# Side-chain replacements in a minibinder for an HPt domain-containing protein

The target is an HPt domain-containing protein from Oxalobacteraceae.

Target sequence: MSDTPRSHTDDDVFSVTTLLKYMGNDDKALAIVSKIVRDACAPGREPLDLARSALAEGRLPEAGKIFHGLRGSIGNLGAKRLVTAALALEQAILARDAAAIPALLTAVETEYDAVLTAAAGWLDAHPLPAPPA

Starting binder sequence: SMETLKEVLSKLSDAFGPDFPAVKVVKIMIEAEGEVEEKARKIKELLIEQKNDYTGDPIGDKLQELIDML

Folding the sequences together gives this model.
């Protein structure tokens, strides 16, 4: 049986509890936060694909900018694990530590996929009320 | 002061861009009805909680600068 409180560790992958709290934690807040989550996740894996291409072509500043943006945008959704992984990769890029980059990229991709999965699950679990007229 | 809240929003928008979640939420909090000091307190608490997601990250240092303004 799943008595393990796995939802507690999910707080480090994805959580919008803070955003909901400060928006009023009502149906209006849910609608606003749900749109924010959908918009943040709408690109899917495209940022990862662009960053991989930039790294493969030696365009390190472009890749770094993408991961910097993800730390800002997705990190606001409580994605502590993604933020940690993306920072480590960004630092390796800035240091031009080519040997470290492949493993750090894999870690970022793992955490980003976990965020997309958790966000989709959250949206499915919190359906919106009927749309306003 | 409302001027301080608008400056915090501007700096937050410069750091994250106007379309990112924290910027959208702070803008809504500033535009809501209510006392300026209550808004400032809530925005400060939100930024403190957001900073916890950026331990050891330069973004956290930027958030601390904004927290200190409030």
């Amino acid at each position: 049986m799943s008595d393990t409180p796995r939802s507690h560790t999910d707080d480090d992958v994805f959580s919008v509890t803070t955003l909901l709290k400060y928006m009023g934690n009502d149906d209006k807040a849910l609608a606003i936060v749900s749109k924010i989550v959908r918009d943040a996740c709408a690109p899917g894996r495209e940022p990862l694909d662009l960053a991989r291409s930039a790294l493969a072509e030696g365009r390190l500043p472009e890749a770094g900018k993408i991961f910097h943006g993800l730390r800002g945008s997705i990190g606001n959704l409580g994605a502590k694990r993604l933020v940690t992984a993306a920072l480590a990769l960004e630092q390796a890029i800035l240091a031009r530590d080519a040997a470290a980059i492949p493993a750090l990229l894999t870690a970022v991709e793992t955490e980003y996929d976990a965020v997309l999965t958790a966000a989709a699950g959250w949206l499915d679990a919190h359906p919106l009320p009927a749309p306003p007229a | 002061s409302m001027e301080t809240l608008k400056e915090v929003l501007s700096k937050l928008s410069d750091a994250f861009g106007p379309d990112f979640p924290a910027v959208k939420v702070v803008k809504i909090m500033i535009e809501a009805e209510g006392e300026v000091e209550e808004k400032a307190r809530k925005i400060k608490e939100l930024l403190i909680e957001q900073k916890n997601d950026y331990t050891g990250d330069p973004i956290g240092d930027k958030l601390q600068e904004l927290i200190d303004m409030l």

All structures and effects on binding described here are computed predictions, not laboratory measurements.

## 1. L46K

L46K ranks far worse than the starting design, which remains the reference, meaning the best design so far. In the binder's third helix, L46 rests against target Y22. With lysine there, the binder cannot be placed confidently on the target, perhaps because a charge is poorly accommodated where leucine meets the aromatic ring.

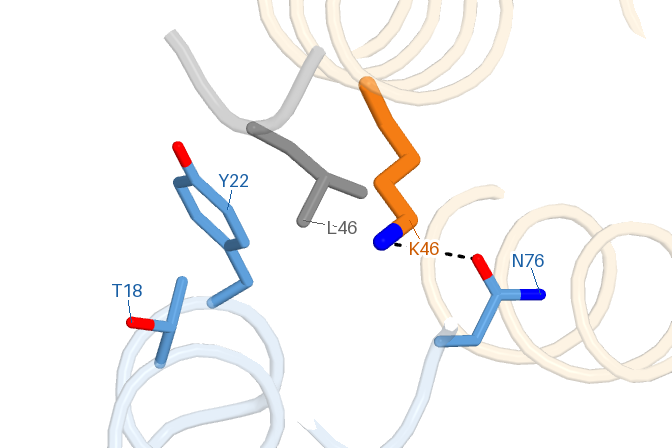
L46K near target T18, Y22 and N76, with the old side chain in gray, the new one in orange and target residues in blue. Only one of the repeated predictions is pictured each time, with dashes for its possible hydrogen bonds; the discussion ignores those that don't recur across predictions.

## 2. Y54T

Y54T is predicted to be very damaging and is dropped. From a binder loop, Y54 hydrogen-bonds to the backbone of target R71, G72 and N76 and lies against G75 and V83. The threonine candidate has no reliable binding arrangement. Threonine keeps a hydroxyl but probably lacks the reach to use it here.

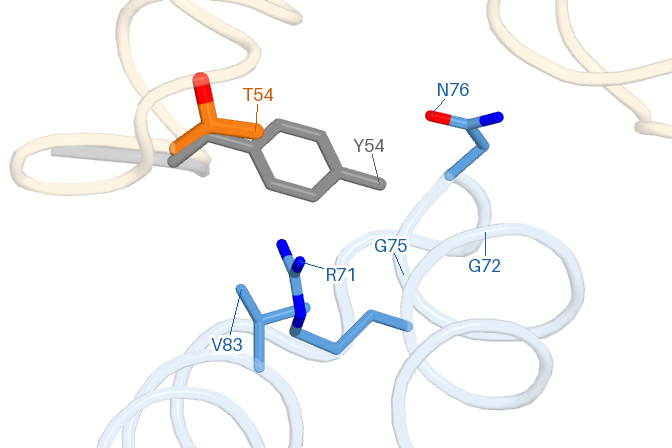
Y54T with target R71, G72, G75, N76 and V83.

## 3. Q50F

Q50F is predicted to be tolerated, ranking about level with the reference, which stays. Q50, in binder helix 3, only grazes target T18, L19 and N76. Phenylalanine fits against all three, so fuller contact alone need not improve a design.

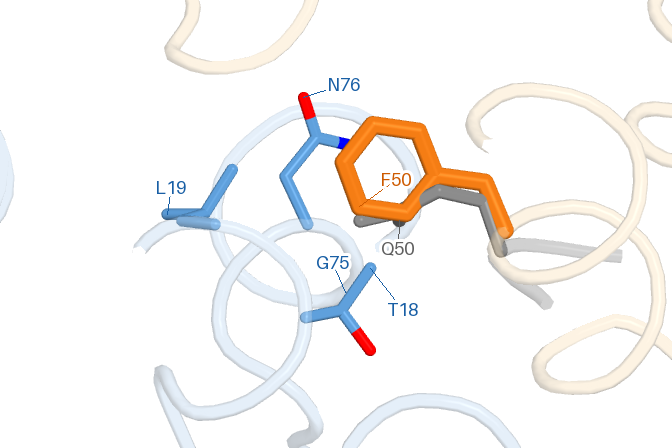
Q50F with target T18, L19, G75 and N76.

## 4. F20A

F20A ranks far higher and becomes the reference. In the loop before binder helix 2, F20 leans on target S73, whereas alanine just brushes G72, S73 and N76. Binder F16 now reaches target N76, and binder Q50 hydrogen-bonds to that residue's backbone, while binder I28 and Y54 lose contact with target I32 and G75, respectively. Removing the bulky ring may let its neighbors settle better against the target helix.

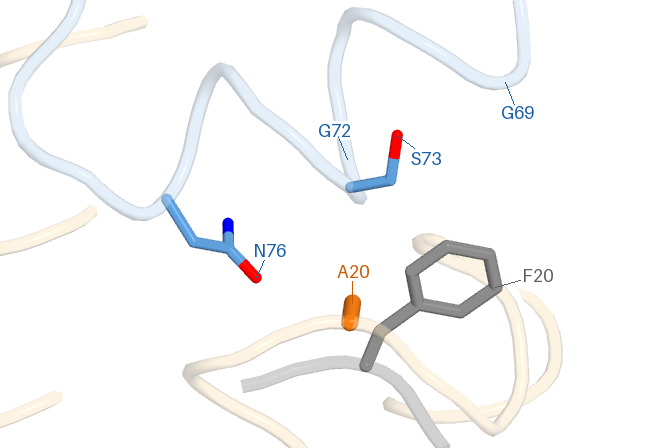
F20A with target G69, G72, S73 and N76.

## 5. D53I

With D53I, the candidate ranks about the same and is not kept. At the end of binder helix 3, aspartate touches target K80, and isoleucine extends that contact to G75, N76 and G78. Binder Y54 regains target G75, but packing is lost between binder F16 and target N76, and between binder E49 and target Y22. A negative charge appears unnecessary here.

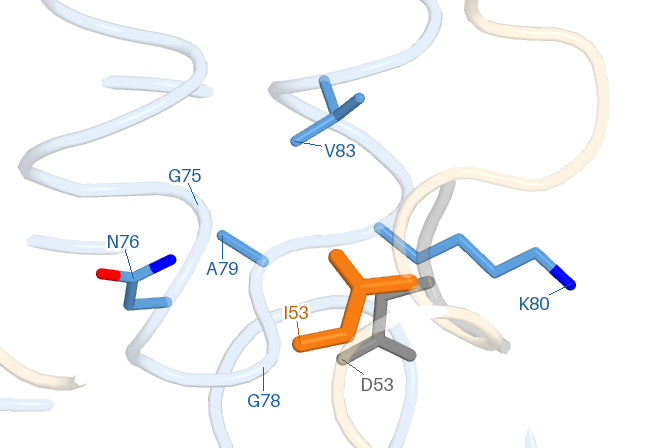
D53I with target G75, N76, G78 and K80.

## 6. I59F

I59F is predicted to strengthen binding and joins F20A in the reference. In binder helix 4, isoleucine contacts only target R71, while phenylalanine spans H68, R71 and G72. A flat ring plausibly suits the surface left open by glycine, between histidine and arginine. Elsewhere, binder Y54 recovers target G75, while target N76 loses its contact with binder F16 and a hydrogen bond from binder Q50.

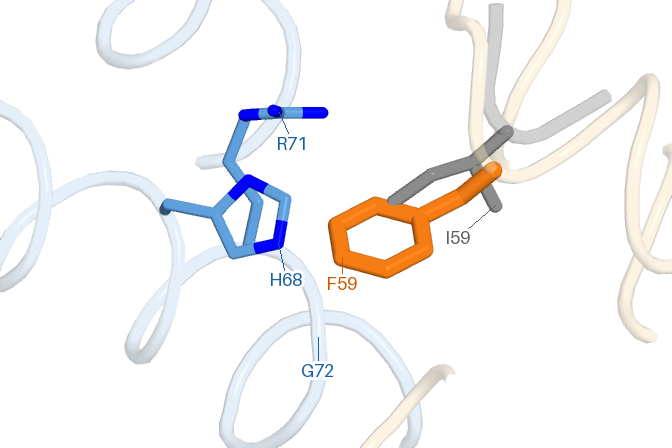
I59F with target H68, R71 and G72.

## 7. K24R

K24R is predicted to be harmless but no better, so lysine stays. From binder helix 2, either residue lies against target I36 and forms a salt bridge with D39. Arginine also approaches the like charge of target K35, at no evident net cost.

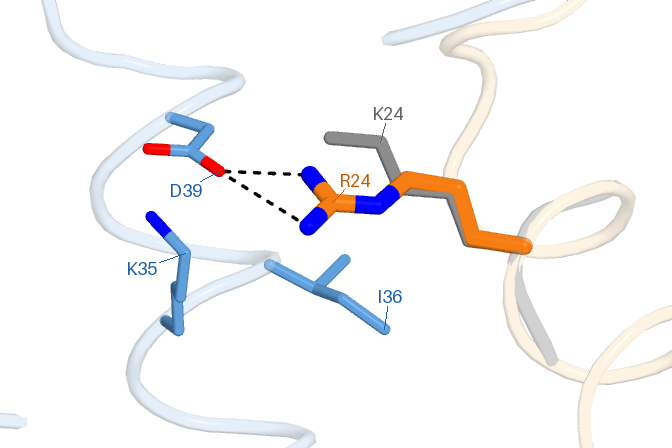
K24R with target K35, I36 and D39.

## 8. L46K

Made in the current reference, L46K ranks far lower and is discarded. Lysine touches target Y22 as leucine does, but binder E45 loses its hydrogen bond to that tyrosine. Binder E49 also loses its hydrogen bond to target T18 and its salt bridge with K21. Both lysine candidates suggest that position 46 needs a nonpolar side chain.

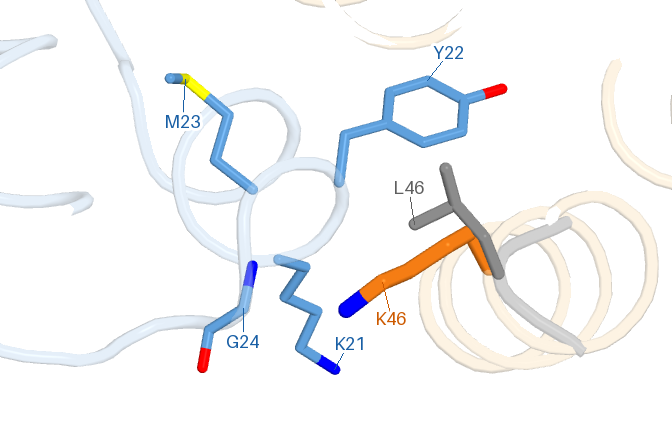
L46K with target K21, Y22, M23 and G24, the old binder superimposed on the new pose.

## 9. A20S

A20S leaves the ranking essentially unchanged, and alanine is retained. Serine sits against target S73, which alanine only skims. Since both outrank phenylalanine, small size seems to matter more than polarity in this binder loop.

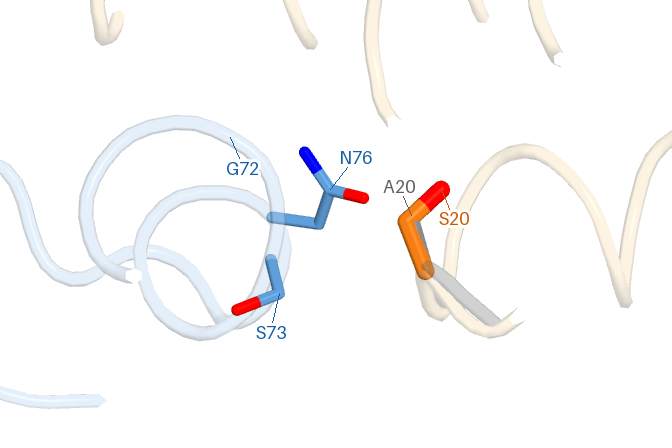
A20S with target G72, S73 and N76.

## 10. A15S

The replacement A15S is predicted to be neutral and is not adopted. In binder helix 1, both residues make only glancing contact with target H68, so the added hydroxyl probably has little to engage.

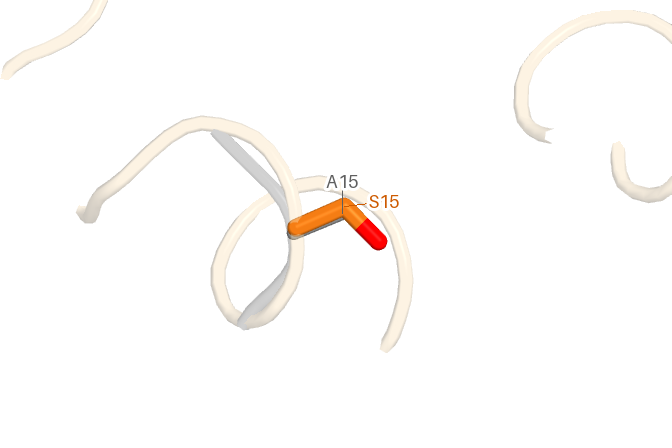
A15S, with no target residue near enough to be drawn.

## 11. Q50F

Q50F, now made in the current reference, again ranks about level and is left behind. Glutamine touches target N76 and hydrogen-bonds to its backbone, whereas phenylalanine offers only packing, against L19 and N76. Binder M29 gains target M23, while binder A22 loses its packing against target N76 and binder E45 its bond to target Y22. These exchanges may roughly cancel.

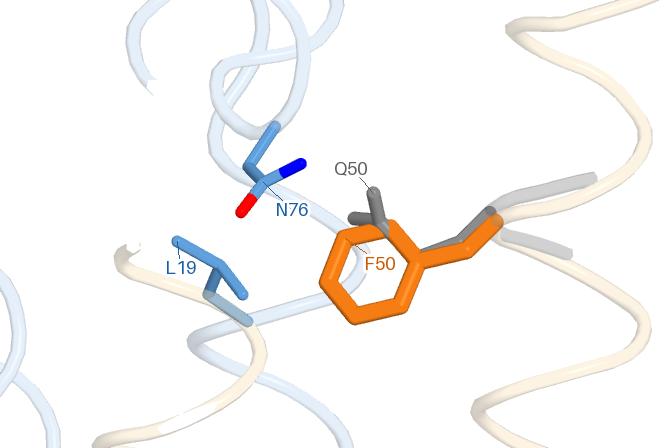
Q50F with target L19 and N76.

## 12. Y54D

Y54D is predicted to weaken binding greatly, so tyrosine stays. Y54 bonds to the backbone of target R71 and N76 and covers G75 and V83, but aspartate holds no lasting contact. Binder Q50 also lets go of target N76, and binder E45 loses its bond to target Y22. As with threonine, a short polar group apparently cannot stand in for a ring carrying a distant hydroxyl.

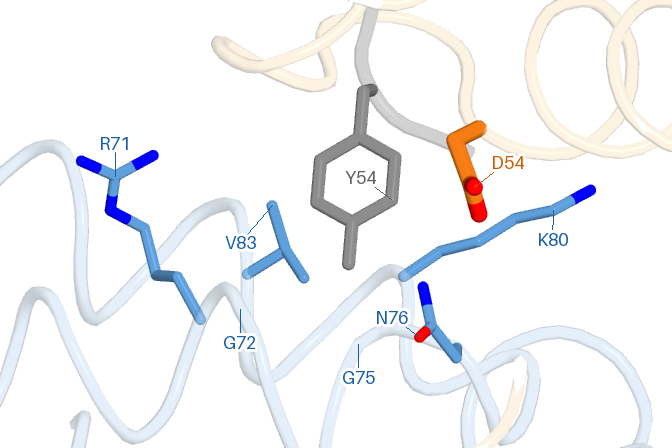
Y54D with target R71, G72, G75, N76, K80 and V83.

## 13. M29W

The M29W candidate ranks worse and is set aside. M29, in binder helix 2, meets target Y22. Tryptophan keeps that contact, bonds to the Y22 backbone and reaches M23. However, binder V25 loses target L19 and binder E45 loses its bond to target Y22, suggesting that the large ring displaces its neighbors.

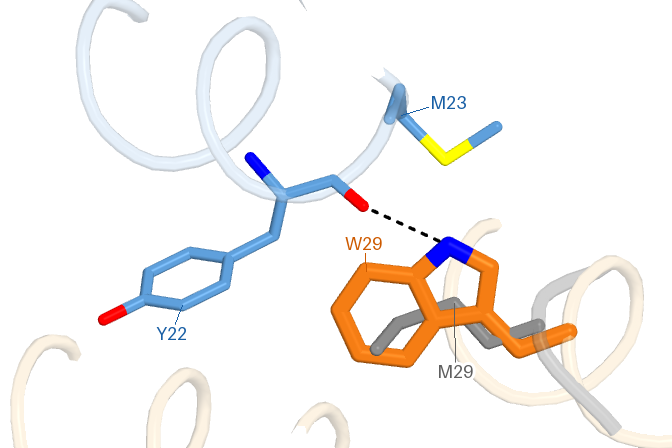
M29W with target Y22 and M23.

## 14. N52K

N52K is predicted to be tolerated, without displacing the reference. Both side chains, in binder helix 3, scarcely reach target K80. Binder K42 gains contact with target Y22, while binder E49 loses its polar links to target T18, K21 and Y22, hinting that those links are dispensable.

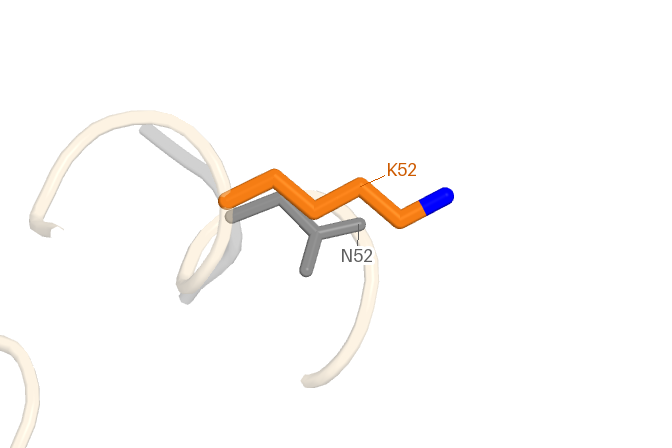
N52K, with no target residue close enough to appear.

## 15. D57H

D57H is predicted to be very harmful and is rejected. In the loop before binder helix 4, D57 forms a salt bridge with target R71 and touches V83 and L87. Histidine contacts all three and hydrogen-bonds to R71, but it has no negative charge. Losing the charge pair is the likely cause.

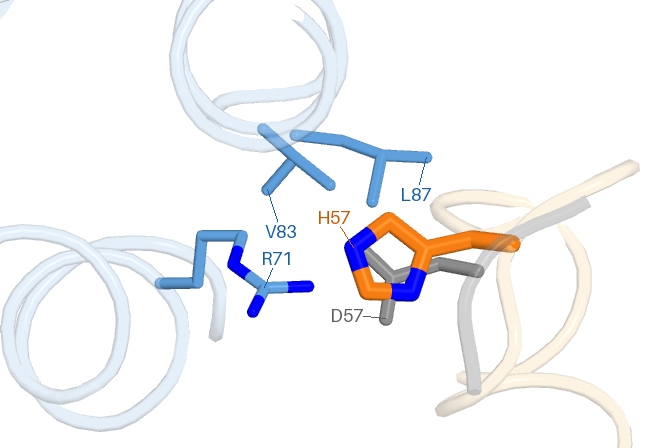
D57H with target R71, V83 and L87.

## 16. F16I

F16I ranks lower, and the reference keeps phenylalanine. Both residues, in binder helix 1, rest on target G72, so the contacts do not explain the difference.

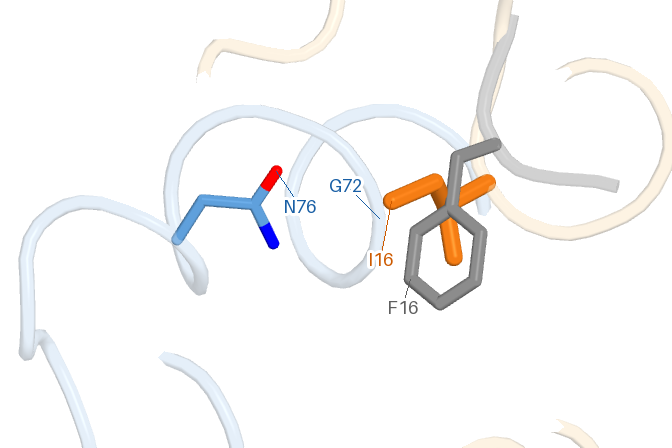
F16I with target G72 and N76.

## 17. E49Q

E49Q ranks on a par with the reference and is not carried forward. In binder helix 3, E49 hydrogen-bonds to target T18 and Y22 and pairs with the charge of K21. Glutamine keeps only packing against T18, and binder E45 loses its bond to target Y22. This polar network seems to contribute little overall, perhaps because water competes for it.

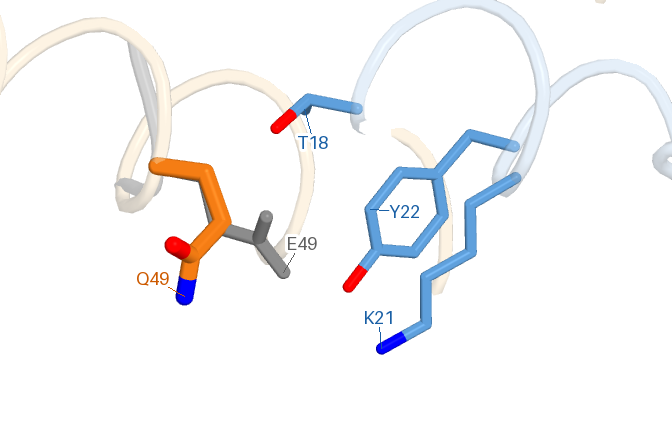
E49Q with target T18, K21 and Y22.

## What this target wants from a binder

The best design carries F20A and I59F, ranks far better than the start and has a confidently predicted interface.

Final binder sequence: SMETLKEVLSKLSDAFGPDAPAVKVVKIMIEAEGEVEEKARKIKELLIEQKNDYTGDPFGDKLQELIDML

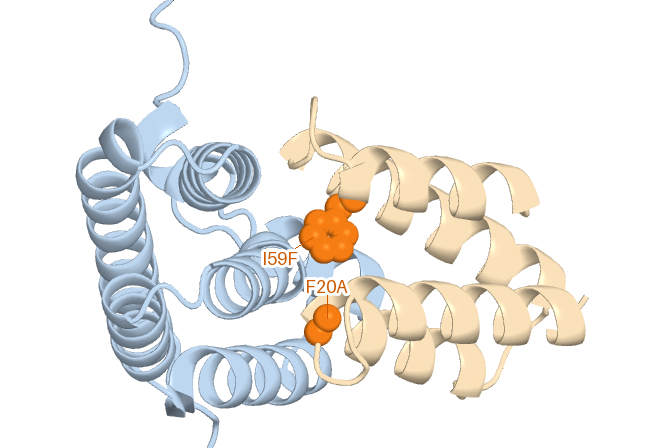
The final complex, with the target in pale blue, the binder in pale orange and the side chains changed by F20A and I59F as orange spheres.

Along the target surface from H68 to L87, the predictions favor a binder with tyrosine at 54 to reach the target backbone, a negative charge at 57 facing target R71, phenylalanine at 16 and 59, and a small residue at 20. Around target Y22, they favor binder L46 and M29, both nonpolar and moderate in size. Binder P21, A22, V25, I28 and P58 also line the interface, but their preferences are untested.

Binder positions 15, 24, 49, 50, 52 and 53 accept the replacements tried, with no clear predicted gain. The predictions argue against a bulky ring at 20 or 29, lysine at 46, short polar residues at 54, histidine at 57 and isoleucine at 16.